# Shaping a nanobody against a DUF3889 protein

The target is a DUF3889 domain-containing protein from Bacillaceae, possibly just one domain of it.

Target sequence: MSCFLIAGILAGIAEPRLVYSAHQQEPAYAKWSRIAIQEVKRKYPDAKLLDYKHIGREKVDAELAAEKFKLWVRQGSREFGLFVTVEFNEKTQKVKSIHFKESES

Starting nanobody (VHH): EVQLVESGGGLVQPGGSLTLSCAASGSTSSIGIMAWYRQAPGKKRELVAGIASDGLAVYADSVKGRFTISRDNAKNSVYLQMNSLRAEDTAVYYCAVRLGFGPGTEHWGQGTLVTVSS

Modelled complex:
Amino acid sequence: MSCFLIAGILAGIAEPRLVYSAHQQEPAYAKWSRIAIQEVKRKYPDAKLLDYKHIGREKVDAELAAEKFKLWVRQGSREFGLFVTVEFNEKTQKVKSIHFKESES
Amino acid sequence: EVQLVESGGGLVQPGGSLTLSCAASGSTSSIGIMAWYRQAPGKKRELVAGIASDGLAVYADSVKGRFTISRDNAKNSVYLQMNSLRAEDTAVYYCAVRLGFGPGTEHWGQGTLVTVSS
Repeated sequence: MSCFLIAGILAGIAEPRLVYSAHQQEPAYAKWSRIAIQEVKRKYPDAKLLDYKHIGREKVDAELAAEKFKLWVRQGSREFGLFVTVEFNEKTQKVKSIHFKESES
Repeated sequence: EVQLVESGGGLVQPGGSLTLSCAASGSTSSIGIMAWYRQAPGKKRELVAGIASDGLAVYADSVKGRFTISRDNAKNSVYLQMNSLRAEDTAVYYCAVRLGFGPGTEHWGQGTLVTVSS
């Protein structure tokens, strides 16, 4: 399954266009960054993405890995950080769970 | 201190194209997202497109498929290719950058006018 095909399916449901620049090679975590941002949009539908950073990847156990991201968002007059953790099965490449933690910084 | 220099605005006919450019200079060691916003007369300023340092870009629904954002990290520059321009794209376009997470890290250019008129 190509990342482009999966991104095309998800992007077709009125999501913001989340694409990597044409002159940059996509990072290995690209699928998971898109999923993280899409899930933030679902949970905070009026929030605007002001900044984004991939924190890193870690192994959770023998089958699961996690990709971690930090976003800075504005919702109305409120700005805050969101730590987003996407846990997935490394063999199937399917999301197991997505966790959020709000931060003030 | 960071300075942002915008260029590329002007008058164009509907269906035409323009490329906006913005170069950041000064204390640029930790530039995060670079973005284009626009403000039409009597309207609120809105995000047009943003691009993170790893190349991930986001677009407003109103410009999807017509505009392309890109950046050159070596030059601390961001670009907006605007195609298939419409009258409703008429606005002052602002370059913005963030120098970190948190409030007060956002820096703005002076703006460049784009007028789409026949």

The site spans a helix and neighbouring strands, where the target's aromatic Tyr52 and Trp72 lie among charged residues such as Asp51, Lys53 and Lys70. Numbering is sequential along each chain.

All structures and outcomes here are computed predictions, not measurements. Each mutant is made from the parent, the best nanobody so far.

## 1. L56F/F101L

In CDR2, Leu56 touches target Leu18, Tyr20, Ile37 and Tyr52; in CDR3, Phe101 covers target residues 51–53 and 70–72. Does L56F/F101L favour or disfavour binding?

It strongly disfavours predicted binding. No reliable pose emerges, and neither mutation can be singled out.

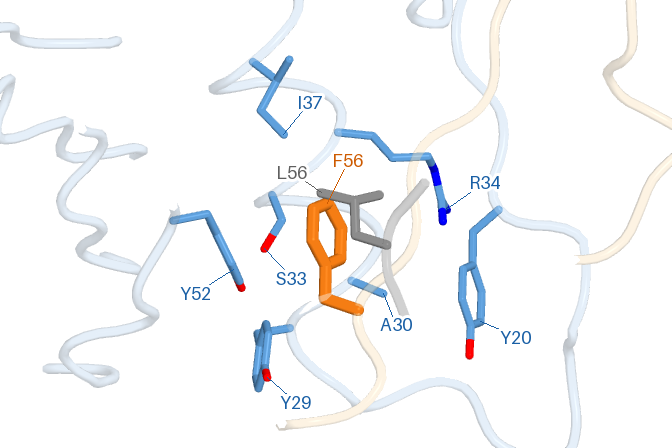
L56F near target Tyr20, Ile37 and Tyr52, with the old side chain gray, the new one orange and target residues blue. Only one of the repeated predictions is pictured each time, with dashes for its possible hydrogen bonds; a bond that most other predictions lack is treated as absent in the text.

## 2. D54H/G102I

Asp54 in CDR2 hydrogen-bonds to target Tyr29 and Tyr52, while Gly102 in CDR3 grazes target Trp72. Is complex formation favoured or disfavoured by D54H/G102I?

Strongly disfavoured in the prediction, which cannot place the nanobody with confidence. Histidine may poorly replace a carboxylate between two tyrosines, or isoleucine may strain CDR3.

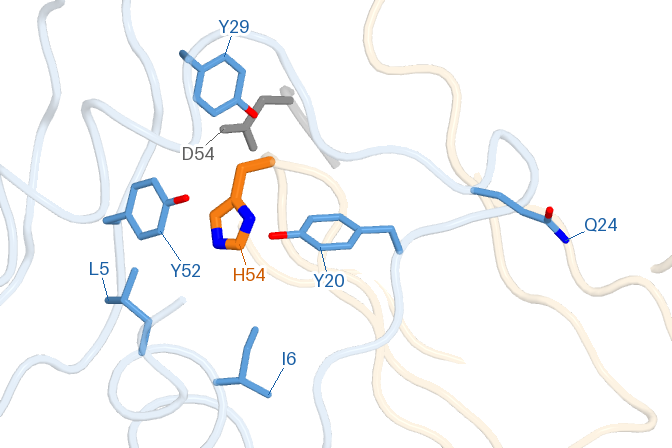
D54H beside target Tyr29 and Tyr52.

## 3. A52Y/R98I

Ala52 in CDR2 rests on target Tyr52; Arg98 in CDR3 touches target Leu50 and Asp51 and forms a salt bridge with Glu79. With A52Y/R98I, is binding tightened or loosened?

Seemingly neither, as modelled. In a shifted pose, the new tyrosine adds target Ile37 and Leu49, while Ile98 keeps only Leu50. Gains and losses may cancel.

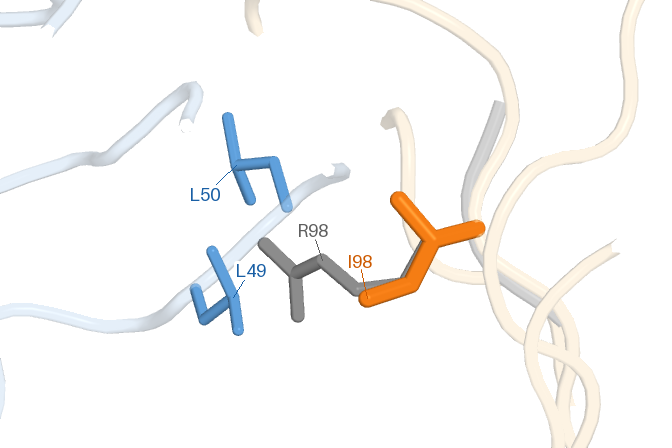
R98I near target Leu49 and Leu50, with the old binder laid onto the new pose.

## 4. F101D

Phe101 spans two target strands, including Tyr52 and Trp72. Does F101D compromise binding relative to the parent?

Yes, predicted binding suffers, and the pose becomes uncertain. Despite the nearby target lysines, this patch probably needs nonpolar bulk more than a negative charge.

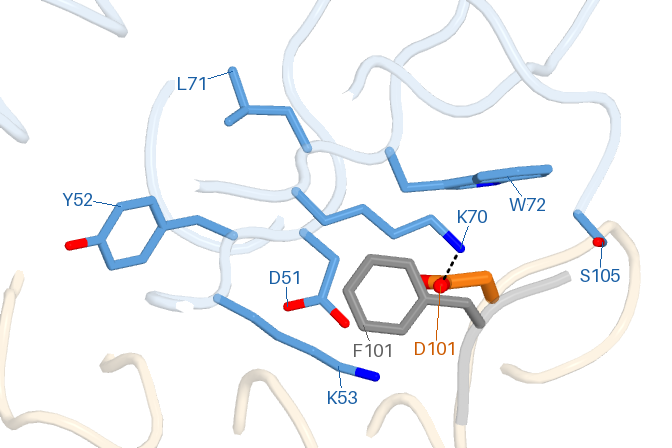
F101D among target Tyr52, Lys53, Lys70 and Trp72.

## 5. G32E/L56I

Gly32 in CDR1 brushes target Asp51, and Leu56 sits against target Leu18, Tyr20, Ile37 and Tyr52. Does G32E/L56I favour or disfavour binding?

It disfavours computed binding and leaves no dependable pose. Repulsion between the new glutamate and target Asp51 is plausible, but G32E is not tested alone.

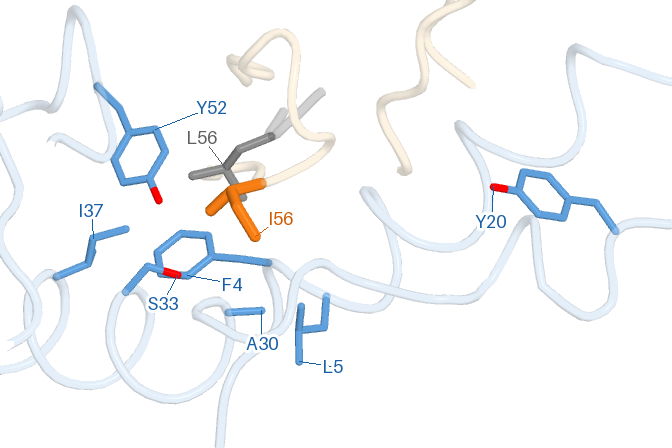
L56I near target Tyr20, Ile37 and Tyr52.

## 6. V58D/G100P

Val58 in CDR2 touches target Leu18, and Gly100 in CDR3 skims target Asp51. Is complex formation favoured or disfavoured by V58D/G100P?

Neither; predicted formation is about the same. The pose shifts, and Asp58 adds contacts with target Ile6 and Ala7. A backbone hydrogen bond to target Asp51 passes from the binder's Ile33 to Phe101, perhaps an even trade.

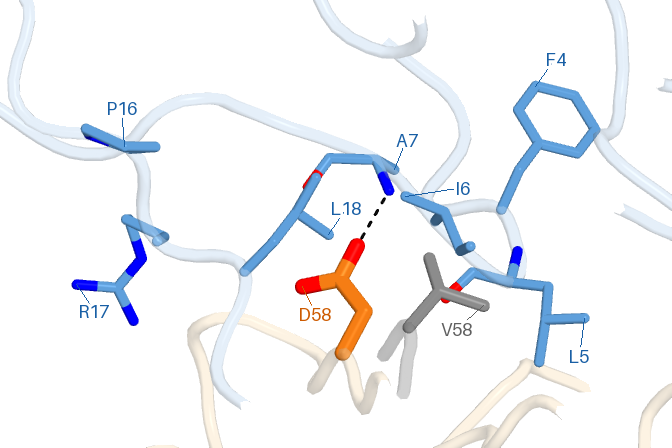
V58D near target Ile6, Ala7 and Leu18.

## 7. L56I/V58F

The parent is still the starting design, whose Leu56 and Val58 both lean on target Leu18. With L56I/V58F, is binding tightened or loosened?

Greatly tightened, by the look of the prediction, and this mutant becomes the parent. The pose shifts: Ile56 meets target Pro27, Ala30, Ser33 and Tyr52, and Phe58 meets Leu49. The binder's Tyr59 backbone bonds to target Lys41, and Arg98 moves its salt bridge from target Glu79 to Asp51. The hydrophobic pair may seat CDR2 better, though neither mutation earns the credit alone.

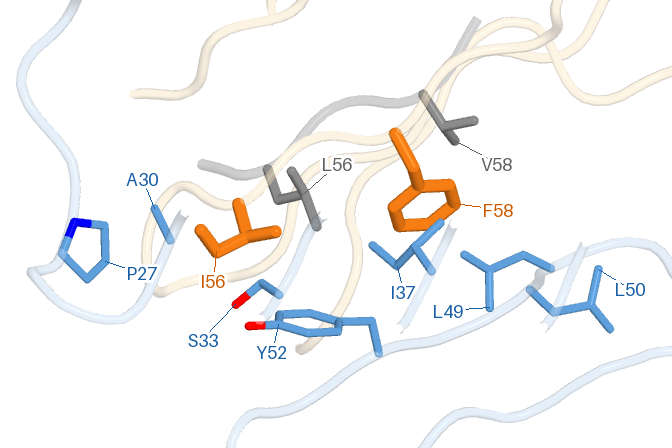
L56I/V58F against target Pro27, Ala30, Ser33, Leu49 and Tyr52.

## 8. T105K

Thr105 in CDR3 has no lasting contact with the target. Does T105K compromise binding relative to the parent?

No, predicted binding roughly matches that of the parent, which stays. Lysine finds no steady partner either, probably explaining the indifference.

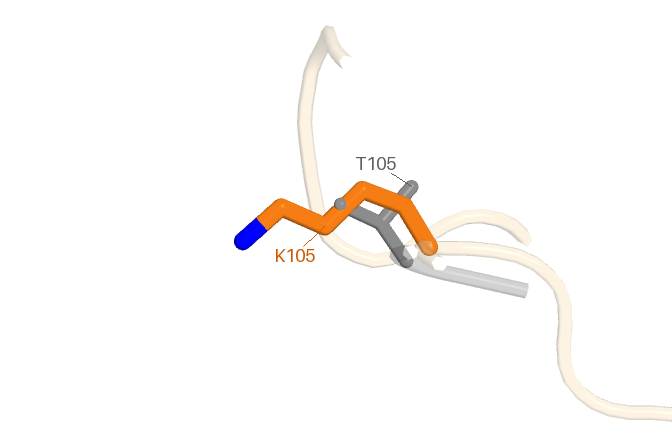
T105K, with no target residue close enough to draw.

## 9. F101M/E106P

Within CDR3, Phe101 covers the two target strands and Glu106 forms a salt bridge with target Arg74. Does F101M/E106P favour or disfavour binding?

It favours predicted binding, and both mutations carry forward. Met101 touches the same residues, and the Gly102 backbone gains a hydrogen bond to target Trp72, although binder positions 98 and 106 lose their salt bridges. Flexible methionine may fit better, or proline may steady the loop.

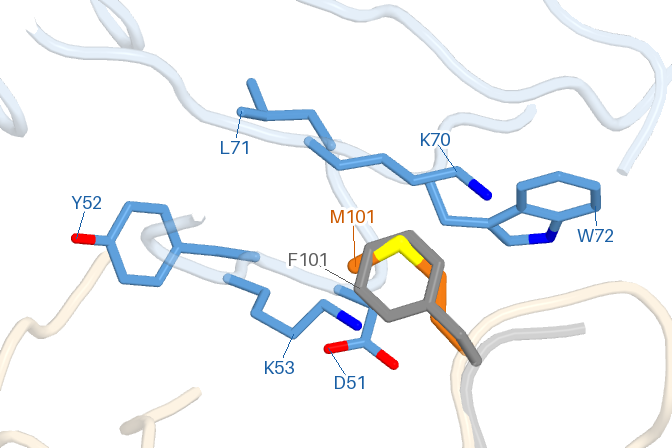
F101M against target Tyr52, Lys70 and Trp72, with the old binder laid onto the new pose.

## 10. G102V/P103M

The binder's Gly102 bonds to target Trp72, and Pro103 rests against that same residue. Is complex formation favoured or disfavoured by G102V/P103M?

Strongly disfavoured, as computed. Both new residues merely graze target Trp72 and Glu79, and Tyr59 loses its bond to target Lys41. Glycine and proline may give the loop a shape these replacements cannot hold.

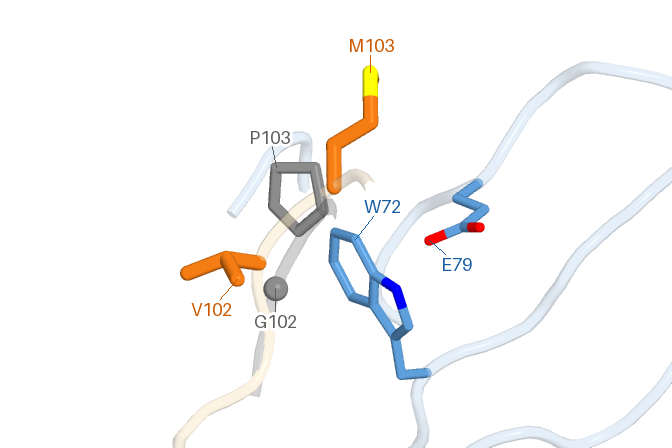
G102V/P103M beside target Trp72 and Glu79.

## 11. G102L

Gly102 holds target Trp72 through its backbone. With G102L alone, is binding tightened or loosened?

Loosened, according to the prediction. That hydrogen bond disappears, and a new one from the binder's Gly104 to target Glu79 does not compensate. A side chain here probably disturbs the loop's fit.

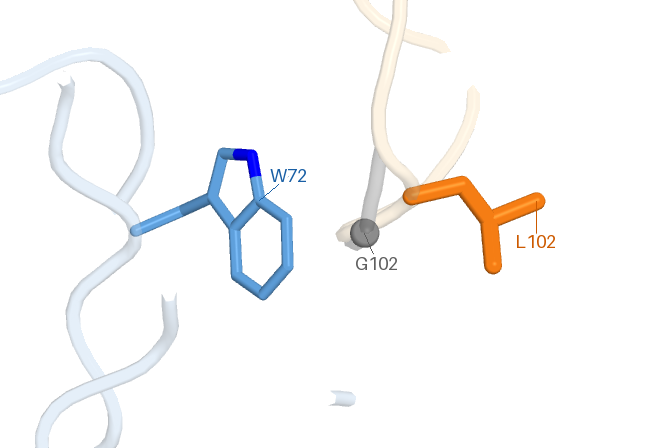
G102L beside target Trp72.

## 12. A52L

The binder's Ala52 sets its methyl group against target Tyr52. Does A52L compromise binding relative to the parent?

Yes, severely in the prediction, with no trustworthy pose. Crowding is plausible, but may be specific to this parent's pose, since the larger tyrosine is tolerated alongside R98I in mutant 3.

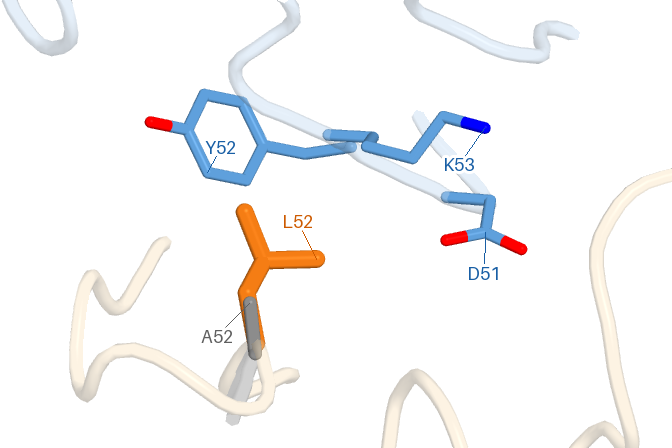
A52L near target Asp51, Tyr52 and Lys53, with the mutant laid onto the parent's pose.

## 13. F58I/G102S

Phe58 now lies along target residues 49–52, and Gly102 bonds to target Trp72. Does F58I/G102S favour or disfavour binding?

It disfavours modelled binding. Ser102 keeps the backbone bond, but Ile58 touches only target Ile37 and Leu49, and the binder's Tyr59 and Asp61 let go of target Lys41. Losing the broad ring may be responsible, though serine could contribute.

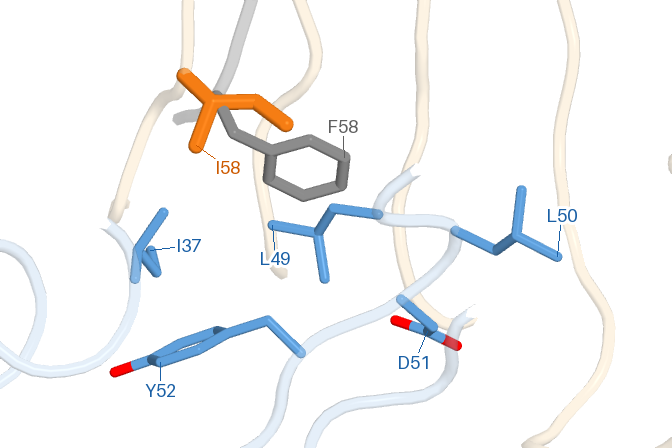
F58I near target Ile37, Leu49 and Tyr52.

## 14. I33L

Ile33 in CDR1 lies against target Asp51. Is complex formation favoured or disfavoured by I33L?

Favoured in the prediction, making this the new parent. Leu33 also touches target Asp51, so the contacts do not explain the gain.

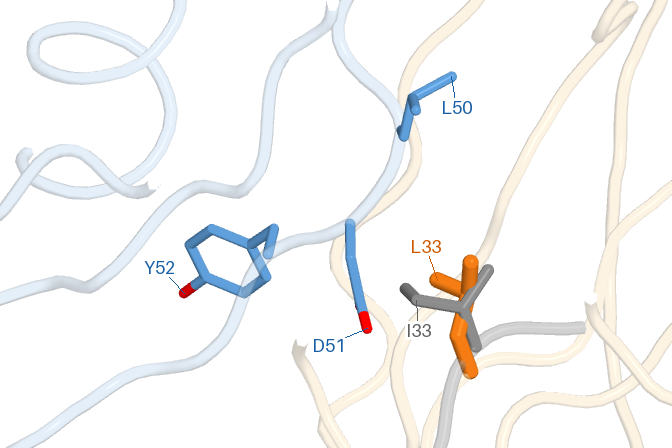
I33L beside target Leu50, Asp51 and Tyr52.

## 15. I56F/G102I

Ile56 nestles among target Pro27, Ala30, Ser33 and Tyr52, while Gly102 bonds to target Trp72. With I56F/G102I, is binding tightened or loosened?

Greatly loosened, as modelled. The pose shifts and Phe56 adds target Arg34 and Ile37, but the backbone bonds to target Trp72 and Lys41 vanish. The extra contact apparently cannot make up for the disturbed fit.

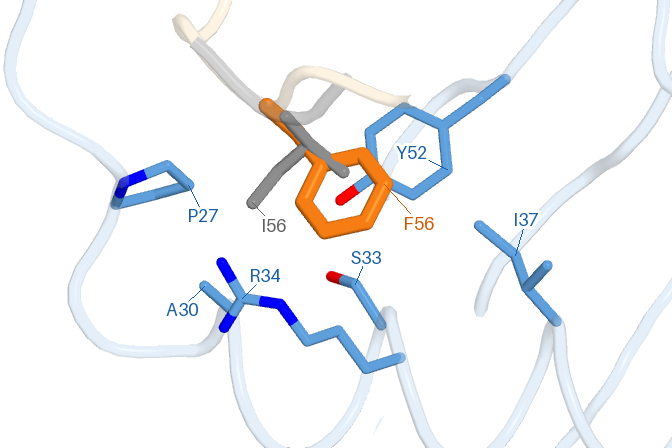
I56F against target Ala30, Ser33, Arg34, Ile37 and Tyr52.

## 16. A52M/P103L

The binder's Ala52 touches target Tyr52, and its Pro103 touches target Trp72. Does A52M/P103L compromise binding relative to the parent?

Yes, predicted binding falls sharply, and no convincing pose remains. Each mutation replaces a compact residue beside an aromatic one, so either could spoil the fit.

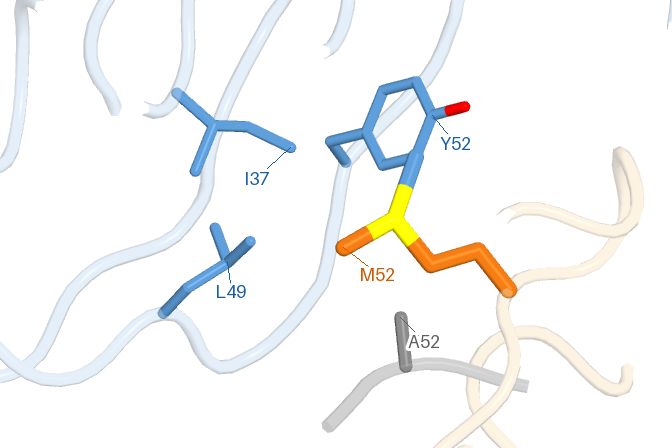
A52M near target Ile37, Leu49 and Tyr52.

## 17. F58R/P103L

Phe58 covers target residues 49–52, and Pro103 leans on target Trp72. Does F58R/P103L favour or disfavour binding?

It strongly disfavours predicted binding, leaving the pose unresolved. Arginine may be unwelcome near target Leu49 and the positive Lys41, but P103L, shared with mutant 16, could also explain the loss.

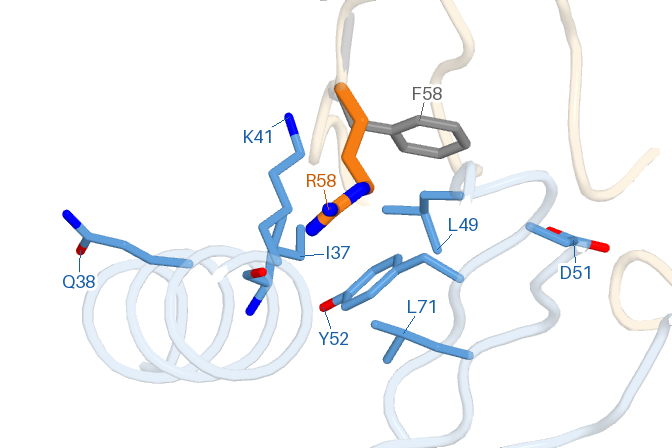
F58R near target Lys41, Leu49 and Tyr52, with the mutant laid onto the parent's pose.

## What the target wants

The best design is mutant 14, which carries I33L/L56I/V58F/F101M/E106P and is predicted to bind far better than the start.

Final sequence: EVQLVESGGGLVQPGGSLTLSCAASGSTSSIGLMAWYRQAPGKKRELVAGIASDGIAFYADSVKGRFTISRDNAKNSVYLQMNSLRAEDTAVYYCAVRLGMGPGTPHWGQGTLVTVSS

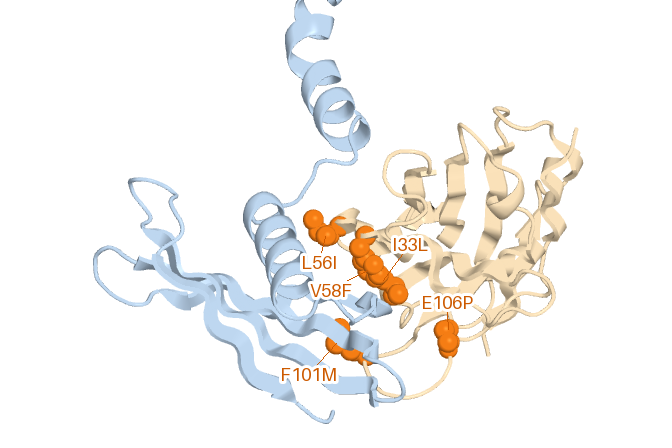
The final complex, with the target pale blue, the binder pale orange and side chains that differ from the start as orange spheres.

In CDR2, the predictions favour a hydrophobic pair: Ile56 against the target helix and aromatic Phe58 along the strand. Around them, small Ala52 rests on target Tyr52 and Asp54 hydrogen-bonds to target Tyr29 and Tyr52. The Tyr59 backbone and framework Asp61 hold target Lys41. In CDR1, leucine is preferred to isoleucine at 33.

In CDR3, they favour methionine or phenylalanine at 101 across the two target strands, followed by Gly102 and Pro103 against target Trp72. Position 105 tolerates lysine, and the salt bridges at 98 and 106 appear dispensable.

The clearest things to avoid are aspartate at 101 and leucine at 52 or 102, each unfavourable alone. Every mutant that replaces Asp54, Phe58 or Pro103, or puts phenylalanine at 56, also lowers predicted binding, though always alongside a second mutation.